# Changing a nanobody against ribosomal protein S12

The target is the 40S ribosomal protein S12 from Piroplasmida.

Target sequence: MAEDGSPEVINYMDEDEHVTDLSTAIQKVLLFSLSHGGLVRGLHEVAKALDSKTAQVCFLSKGCSEPAYVKLVQALCKEHSIPLIETDVDSKTLGQWSGLCKYDIEGKPRKIVGATSVAVKDFGEESEALVFLQKHISKLKK

Starting nanobody, numbered sequentially along the chain: DVQLQESGGGLVQAGGSLRLSCAASGSITSMLNVGWWRQAPGKEREFVARINILGDVDLADSVKGRFTISIDSAENTLALQMNRLKPEDTAVYYCFANWAGTYWGQGTQVTVSS

This is the structural model for those sequences.
């Protein structure tokens, strides 16, 4: 039991919740990366991170209506050997998980800006979600 | 944290070969990326080579055809075989690994004399 006289550390990992699917793993990985400052968002910023070889993984929403950008991301990931995870998560959800929310003056989400792709430079901390993601990526071998 | 230790640096004549090795405290084949960057005096750190978790290799254009990056799973080491070395290859070579964060070795000096 944590000592009550100390600042309380809320460890959501103390619950018996296991990562059982890819979407949950992506959500948690993006949360950790965002809070650590390792998440890259924005069309130009993602392409720059892929091209500069500083991104470790890239996520791409399958529901994208911008085929030229999708082809660019796919080509950069192939050229620079960056694992690309194409996910069923739509662009609004990916944007929300990546912190692309506008907040009103009361701190409530007002608008979610969608993201076709996001890139990870740093995952922050080791997690069950990161281990799940690593196993998923390793199974993509041809 | 992943701890990395380079070895194999030294002085070599132009045209010669050198093999760098990097030992890791964690399983190299489980890292998202492992590889090498280098830094020459007065220059910014430069990408050299990496292998991702899928086994795909990426090499800087300046070293293609001369350098080979590989993993020895049995020894849990990363290697950089450097052939046809040029004075321009003179630098401190850093092993790196990507897992939750990016981890670096302390570096090993490679000096190529003309």
């Amino acid at each position: 039991m944590a000592e009550d006289g100390s600042p309380e550390v809320i460890n959501y990992m103390d619950e018996d919740e296991h990562v059982t699917d890819l979407s949950t793993a992506i959500q948690k990985v993006l949360l950790f990366s965002l809070s650590h400052g390792g998440l890259v968002r924005g069309l130009h910023e993602v392409a720059k991170a892929l091209d500069s070889k500083t991104a470790q993984v890239c996520f791409l929403s399958k529901g994208c209506s911008e085929p030229a950008y999708v082809k660019l991301v796919q080509a950069l990931c192939k050229e620079h050997s960056i694992p690309l995870i194409e996910t069923d998560v739509d662009s609004k959800t990916l944007g929300q998980w990546s912190g692309l929310c506008k907040y009103d003056i009361e701190g409530k989400p007002r608008k979610i800006v969608g993201a076709t792709s996001v890139a990870v430079k740093d995952f922050g901390e080791e997690s069950e979600a990161l281990v799940f993601l690593q196993k998923h990526i390793s199974k993509l071998k041809k | 944290d992943v701890q990395l230790q380079e070895s194999g640096g030294g002085l070599v004549q132009a045209g010669g070969s050198l093999r760098l090795s990097c030992a890791a405290s964690g399983s190299i084949t489980s890292m998202l990326n492992v590889g090498w960057w280098r830094q020459a005096p007065g220059k910014e750190r430069e990408f050299v080579a990496r292998i991702n978790i899928l086994g795909d290799v990426d090499l800087a254009d300046s070293v293609k055809g001369r350098f080979t990056i590989s993993i020895d799973s049995a020894e849990n080491t990363l290697a950089l075989q450097m052939n046809r070395l040029k004075p321009e290859d003179t630098a401190v070579y850093y092993c790196f690994a990507n897992w939750a964060g990016t981890y670096w070795g302390q570096g090993t000096q490679v000096t190529v004399s003309s």

All structures and binding effects here are computed estimates that only experiments could confirm.

## 1. What does Asn52Val + Leu54Ala + Asp58Trp do?

In the binder's CDR2 loop, Asn52 hydrogen-bonds to the target's Ser81 backbone, Leu54 rests against target Ile137, Ser138, Leu140 and Lys141, and Asp58 forms a salt bridge with target Lys53.

Result: Predicted binding is sharply reduced, with no reliable pose, so the starting design remains the baseline. Any of the lost polar or hydrophobic contacts could be responsible.

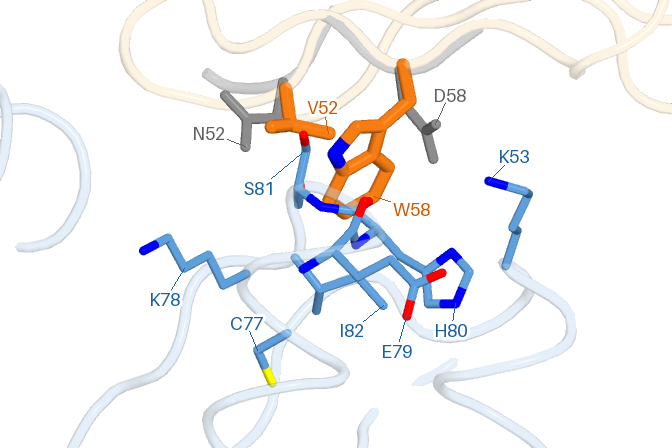
Asp58Trp and Asn52Val laid onto the earlier pose near target Lys53 and Ser81, with old side chains gray, new ones orange and target residues blue. These views use one predicted model apiece and draw its polar contacts as dashes; the description keeps to bonds found in a majority of the models.

## 2. How does Asp58Trp + Trp99Ser + Thr102Trp fare?

Binder Asp58 pairs with target Lys53. In CDR3, Trp99 hydrogen-bonds to target Glu126 and covers Leu130, Val131 and Gln134, while Thr102 grazes target Gln56, Lys121 and Asp122.

Result: The mutant ranks far worse and cannot be placed confidently. Losing the salt bridge and the large Trp99 ring may both matter.

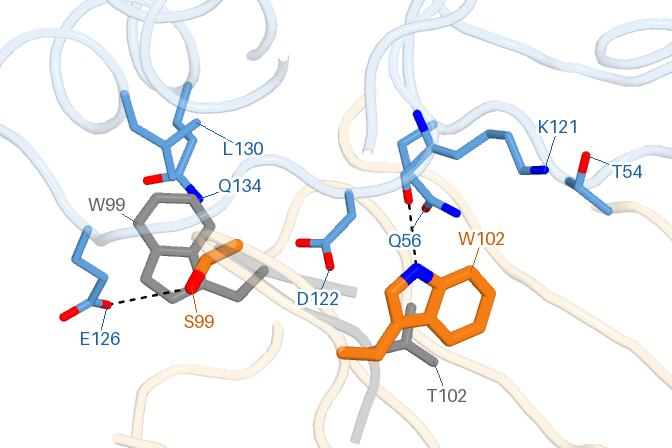
Trp99Ser and Thr102Trp with target Asp122, Glu126 and Leu130.

## 3. What about Asn33Tyr + Leu54Gly + Val57Ala?

Binder Asn33, in CDR1, brushes target Gln56, and Val57 brushes target Ser81. Leu54 lies against the target's Ile137 patch.

Result: Predicted binding is greatly reduced and the pose is uncertain. Glycine leaves no side chain to cover that patch, though the other changes may contribute.

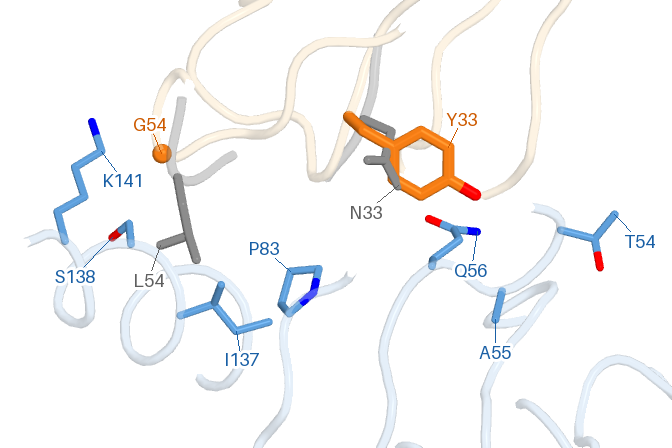
Leu54Gly and Asn33Tyr laid onto the earlier pose near target Gln56 and Ile137.

## 4. What does Asp56Met do?

Binder Asp56, in CDR2, makes only glancing contact with target Ser81.

Result: This mutant ranks far worse, with no dependable pose. So faint a contact does not explain the loss.

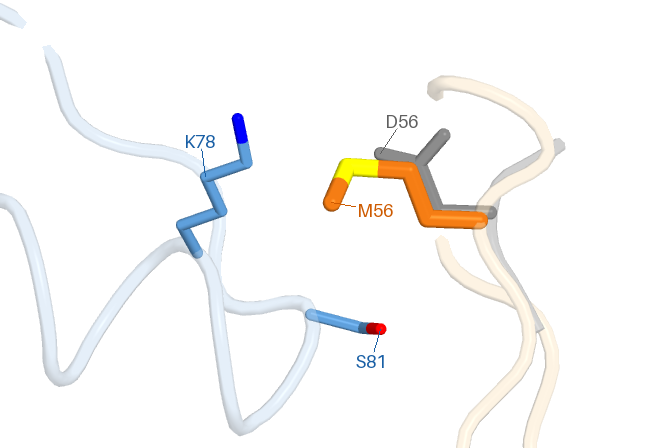
Asp56Met with target Lys78 and Ser81.

## 5. How does Arg50Trp fare?

Binder Arg50, in CDR2, hydrogen-bonds to the backbone of target Lys53 and His80.

Result: Predicted binding is much reduced, and no convincing pose emerges. A rigid ring probably cannot reach both backbone sites as the long, flexible arginine does.

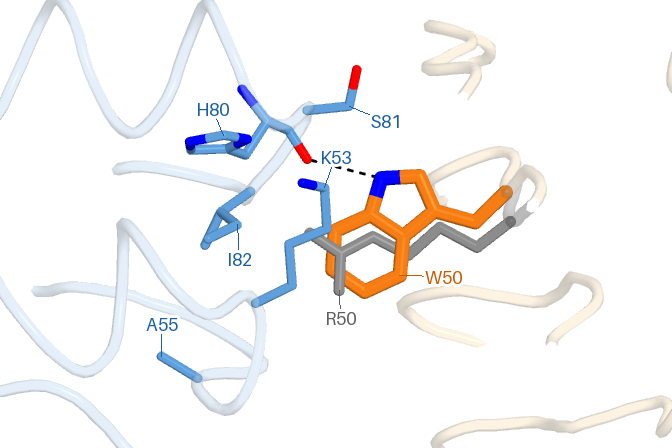
Arg50Trp with target Lys53 and His80.

## 6. What follows from Asn98Asp?

Binder Asn98, in CDR3, sits against target Gln56.

Result: The mutant ranks worse. Aspartate keeps the contact and has nearly the same shape, so its negative charge is the likely problem.

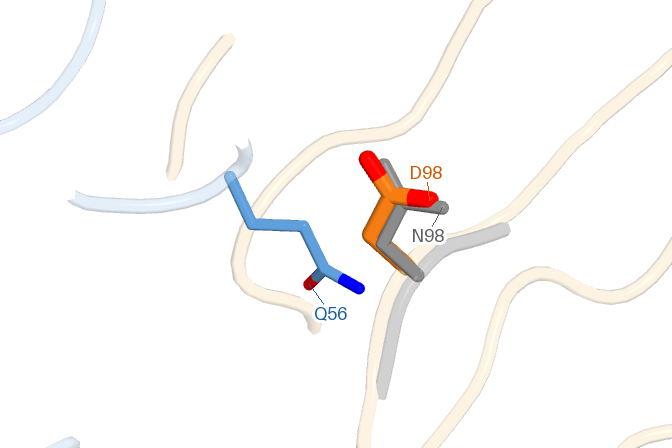
Asn98Asp with target Gln56.

## 7. What about Thr102Glu?

Binder Thr102 lies at the edge of the interface, near target Gln56, Lys121 and Asp122.

Result: Predicted binding is sharply reduced, without a trustworthy pose. Repulsion from target Asp122 is one possible cause.

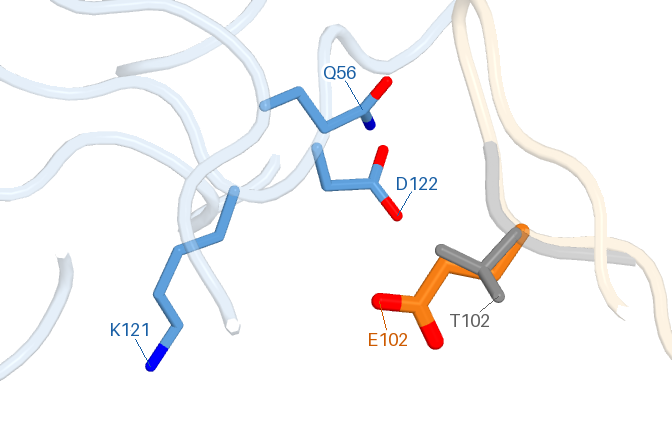
Thr102Glu laid onto the earlier pose near target Lys121 and Asp122.

## 8. What does Ile53Thr do?

Binder Ile53, in CDR2, leans on Gln134, Ile137 and Ser138 of a target helix.

Result: It ranks worse. Threonine hydrogen-bonds to Gln134 and keeps Ile137 but loses Ser138. The new bond apparently does not repay the smaller hydrophobic surface.

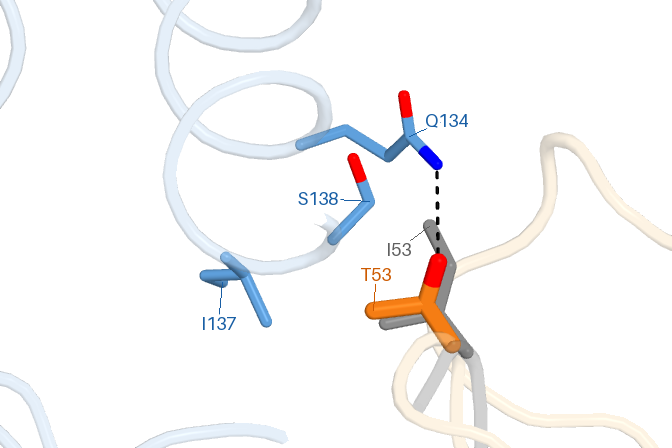
Ile53Thr with target Gln134, Ile137 and Ser138.

## 9. How does Leu32Tyr + Leu54Asp + Trp99Tyr fare?

Binder Leu32, in CDR1, touches target Phe123. Leu54 covers target Ile137 and Leu140, and Trp99 covers target Leu130 and Val131.

Result: The mutant ranks far worse and has no reliable pose. All three changes bring more polar groups to hydrophobic surfaces, but their effects cannot be separated.

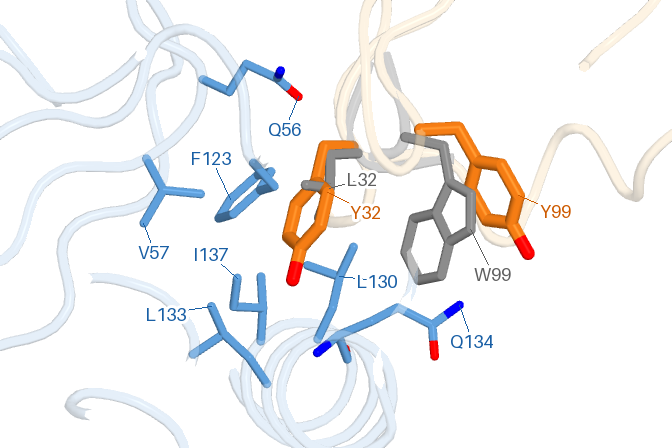
Trp99Tyr and Leu32Tyr laid onto the earlier pose near target Phe123 and Leu130.

## 10. What follows from Leu32Phe?

The main partner of binder Leu32 is target Phe123.

Result: Predicted binding is improved, and this mutant becomes the baseline. Phe32 keeps Phe123 and also reaches target Val57, Leu130, Gln134 and Ile137. The larger ring probably fills a mostly hydrophobic hollow that leucine leaves partly empty.

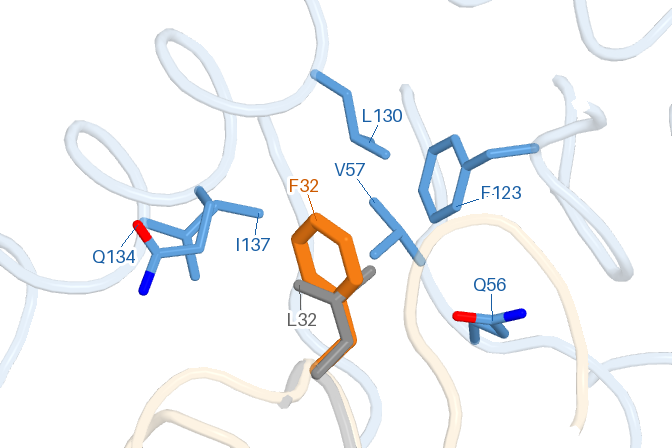
Leu32Phe with target Phe123, Leu130 and Ile137.

## 11. What does Leu54Ile do?

Binder Leu54 now contacts target Ile137, Leu140 and Lys141.

Result: Predicted binding is essentially unchanged, so the baseline stays. Isoleucine adds target Pro83, while binder Asn52 loses that contact and Phe32 loses target Val57. The two similar side chains seem interchangeable here.

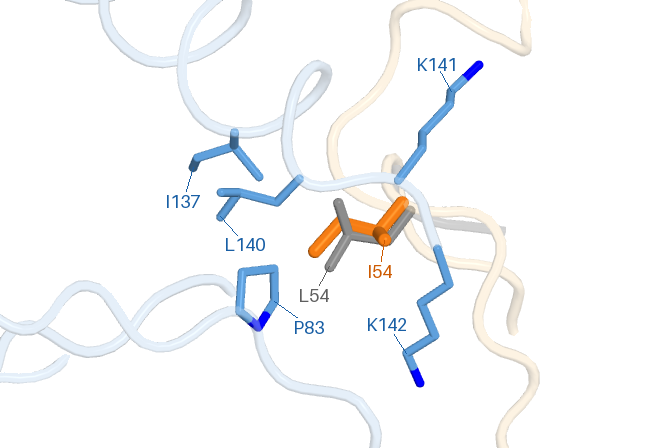
Leu54Ile with target Pro83, Ile137 and Leu140.

## 12. What about Leu54Asp + Ala100Tyr + Gly101Asn?

Binder Leu54 covers the target's Ile137 patch. In CDR3, Ala100 makes backbone-to-backbone hydrogen bonds with target Phe123 and Gly124, and Gly101 skims target Gln56 and Asp122.

Result: This mutant ranks far worse, its pose uncertain. A charge on the hydrophobic patch or crowding of the backbone pairing could each be responsible.

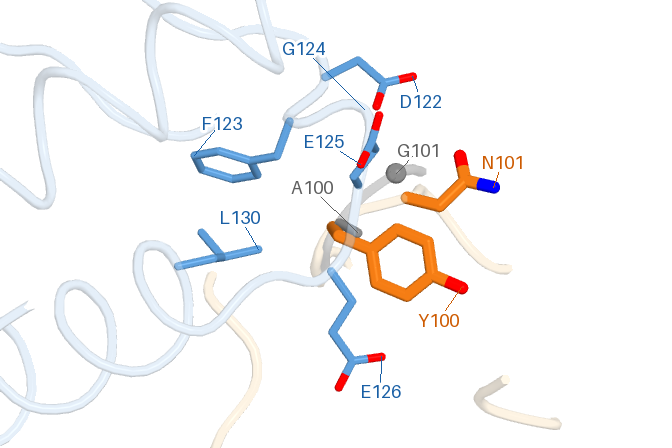
Ala100Tyr and Gly101Asn with target Asp122, Phe123 and Gly124.

## 13. How does Ile53Leu fare?

In the baseline, binder Ile53 touches target Gln134 and Ile137.

Result: The mutant ranks better and is the new baseline, carrying Phe32 and Leu53. Leucine touches the same residues, while binder Asn33 and Asn98 gain hydrogen bonds to target Gln56. Its different branching may let the loops settle more favorably.

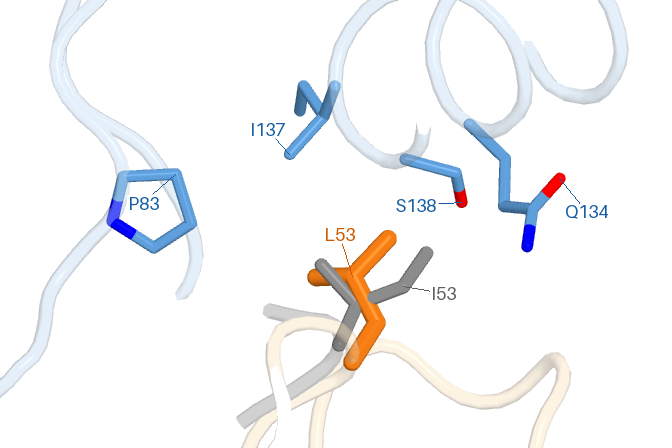
Ile53Leu with target Gln134 and Ile137.

## 14. What follows from Arg50Tyr?

Binder Arg50 bridges the backbone of target Lys53 and His80.

Result: Predicted binding is greatly reduced. Tyrosine keeps the His80 bond and touches target Ser81 but loses Lys53, and new CDR2 contacts to His80 and Ser81 do not compensate. As with tryptophan, a ring seems a poor substitute for arginine's reach.

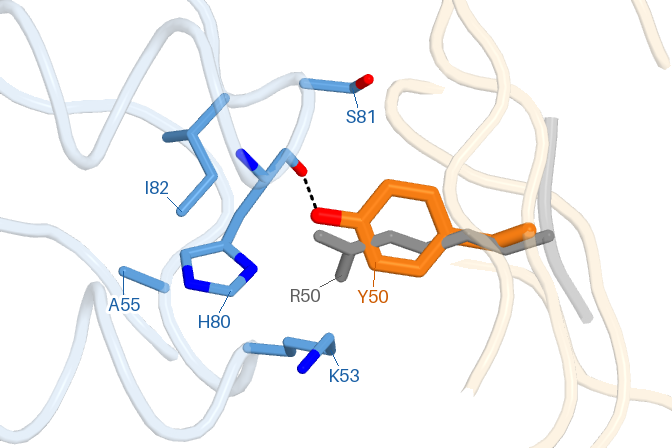
Arg50Tyr with target Lys53, His80 and Ser81.

## 15. What does Leu54Ile do beside Leu53?

In this baseline, binder Leu54 meets target Ile137, Ser138 and Lys141.

Result: It ranks about the same and is not kept. Isoleucine trades Ser138 for target Pro83 and Leu140, apparently an even exchange.

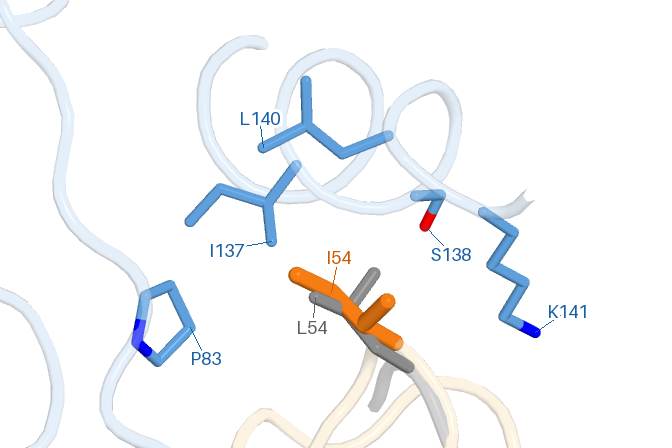
Leu54Ile with target Pro83, Ser138 and Leu140.

## 16. How does Leu54Ile + Asn98Thr + Gly101Arg fare?

Binder Leu54 lies on the target's Ile137 patch, Asn98 hydrogen-bonds to target Gln56, and Gly101 only grazes target Asp122.

Result: Predicted binding is improved, and all three changes join the baseline. Arg101 forms a salt bridge with Asp122 and touches target Gly124, while Thr98 contacts Gln56 without the hydrogen bond. Leu54Ile alone makes little difference, so the gain probably comes from CDR3. The salt bridge is a plausible source, but neither CDR3 change is tested alone.

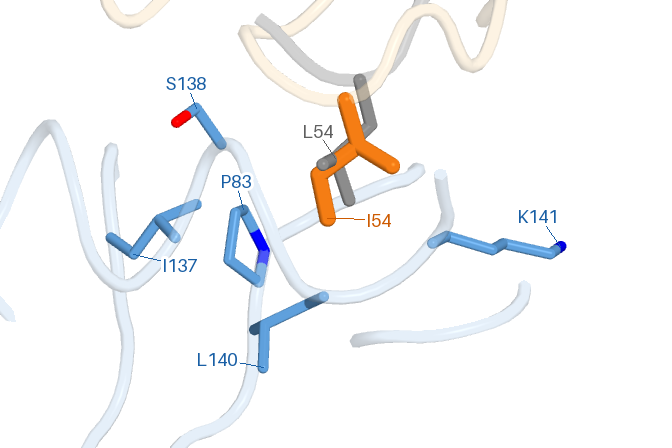
Leu54Ile with target Pro83, Ile137 and Leu140.

## 17. What about Ile54Val + Ala100Val + Arg101Tyr?

Binder Ile54 touches target Pro83, Ile137, Leu140 and Lys141. Ala100 pairs with the backbone of target Phe123 and Gly124, and Arg101 with the charge of target Asp122.

Result: The mutant ranks far worse. Val54 loses Pro83 and Leu140, Val100 loses the Gly124 hydrogen bond, and Tyr101 touches Asp122 but cannot form a salt bridge. Each loss may contribute.

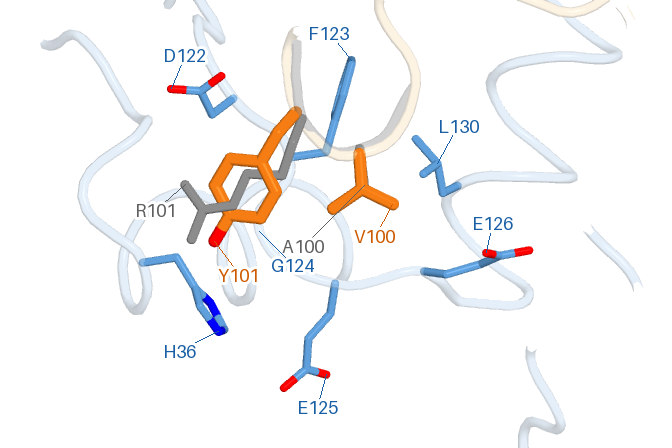
Ala100Val and Arg101Tyr near target Asp122 and Gly124, with the old binder laid onto the new pose.

## 18. What does Asn33Phe do?

Binder Asn33 hydrogen-bonds to target Gln56.

Result: Predicted binding is reduced. The ring touches target Gln56, Ser81, Ile82 and Pro83 but cannot keep the hydrogen bond. A small polar side chain seems to suit this spot better.

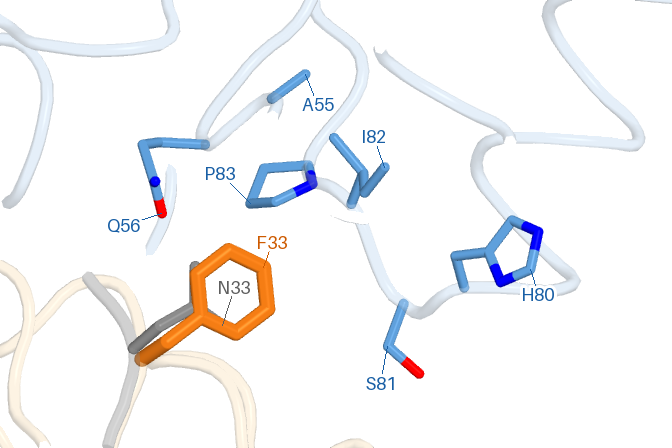
Asn33Phe with target Gln56, Ser81 and Pro83.

## The best design and what the target wants

Mutant 16 is the best overall, carrying Leu32Phe + Ile53Leu + Leu54Ile + Asn98Thr + Gly101Arg. It ranks far better than the start, with a confidently modelled interface.

Final nanobody: DVQLQESGGGLVQAGGSLRLSCAASGSITSMFNVGWWRQAPGKEREFVARINLIGDVDLADSVKGRFTISIDSAENTLALQMNRLKPEDTAVYYCFATWARTYWGQGTQVTVSS

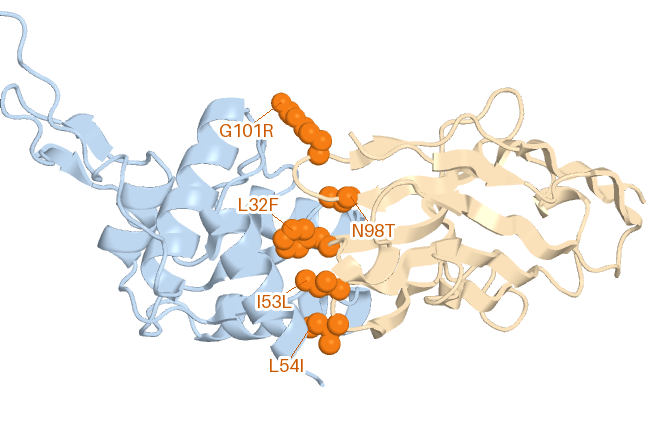
The final complex, with the target pale blue, the binder pale orange and side chains that differ from the start as orange spheres.

The predictions favor hydrophobic cover over the target helix from Leu130 to Leu140: phenylalanine at binder position 32, leucine at 53, and leucine or isoleucine at 54. Binder Trp99 also lies here, though it is only ever changed alongside other residues.

Around that patch, they favor specific polar partners. Binder Arg50 holds the backbone of target Lys53 and His80, and Asn33 bonds to target Gln56. With less direct evidence, the best design also uses Asn52 against target Ser81, Asp58 against target Lys53, a small Ala100 against the target's Phe123 and Gly124 backbone, and Arg101 against target Asp122.

The predictions argue against aromatic rings at binder positions 33 and 50, a small polar residue at 53, negative charge at 98 or 102, and methionine in place of Asp56. Every mutant that shrinks or charges position 54 also ranks far worse, although each carries other changes too.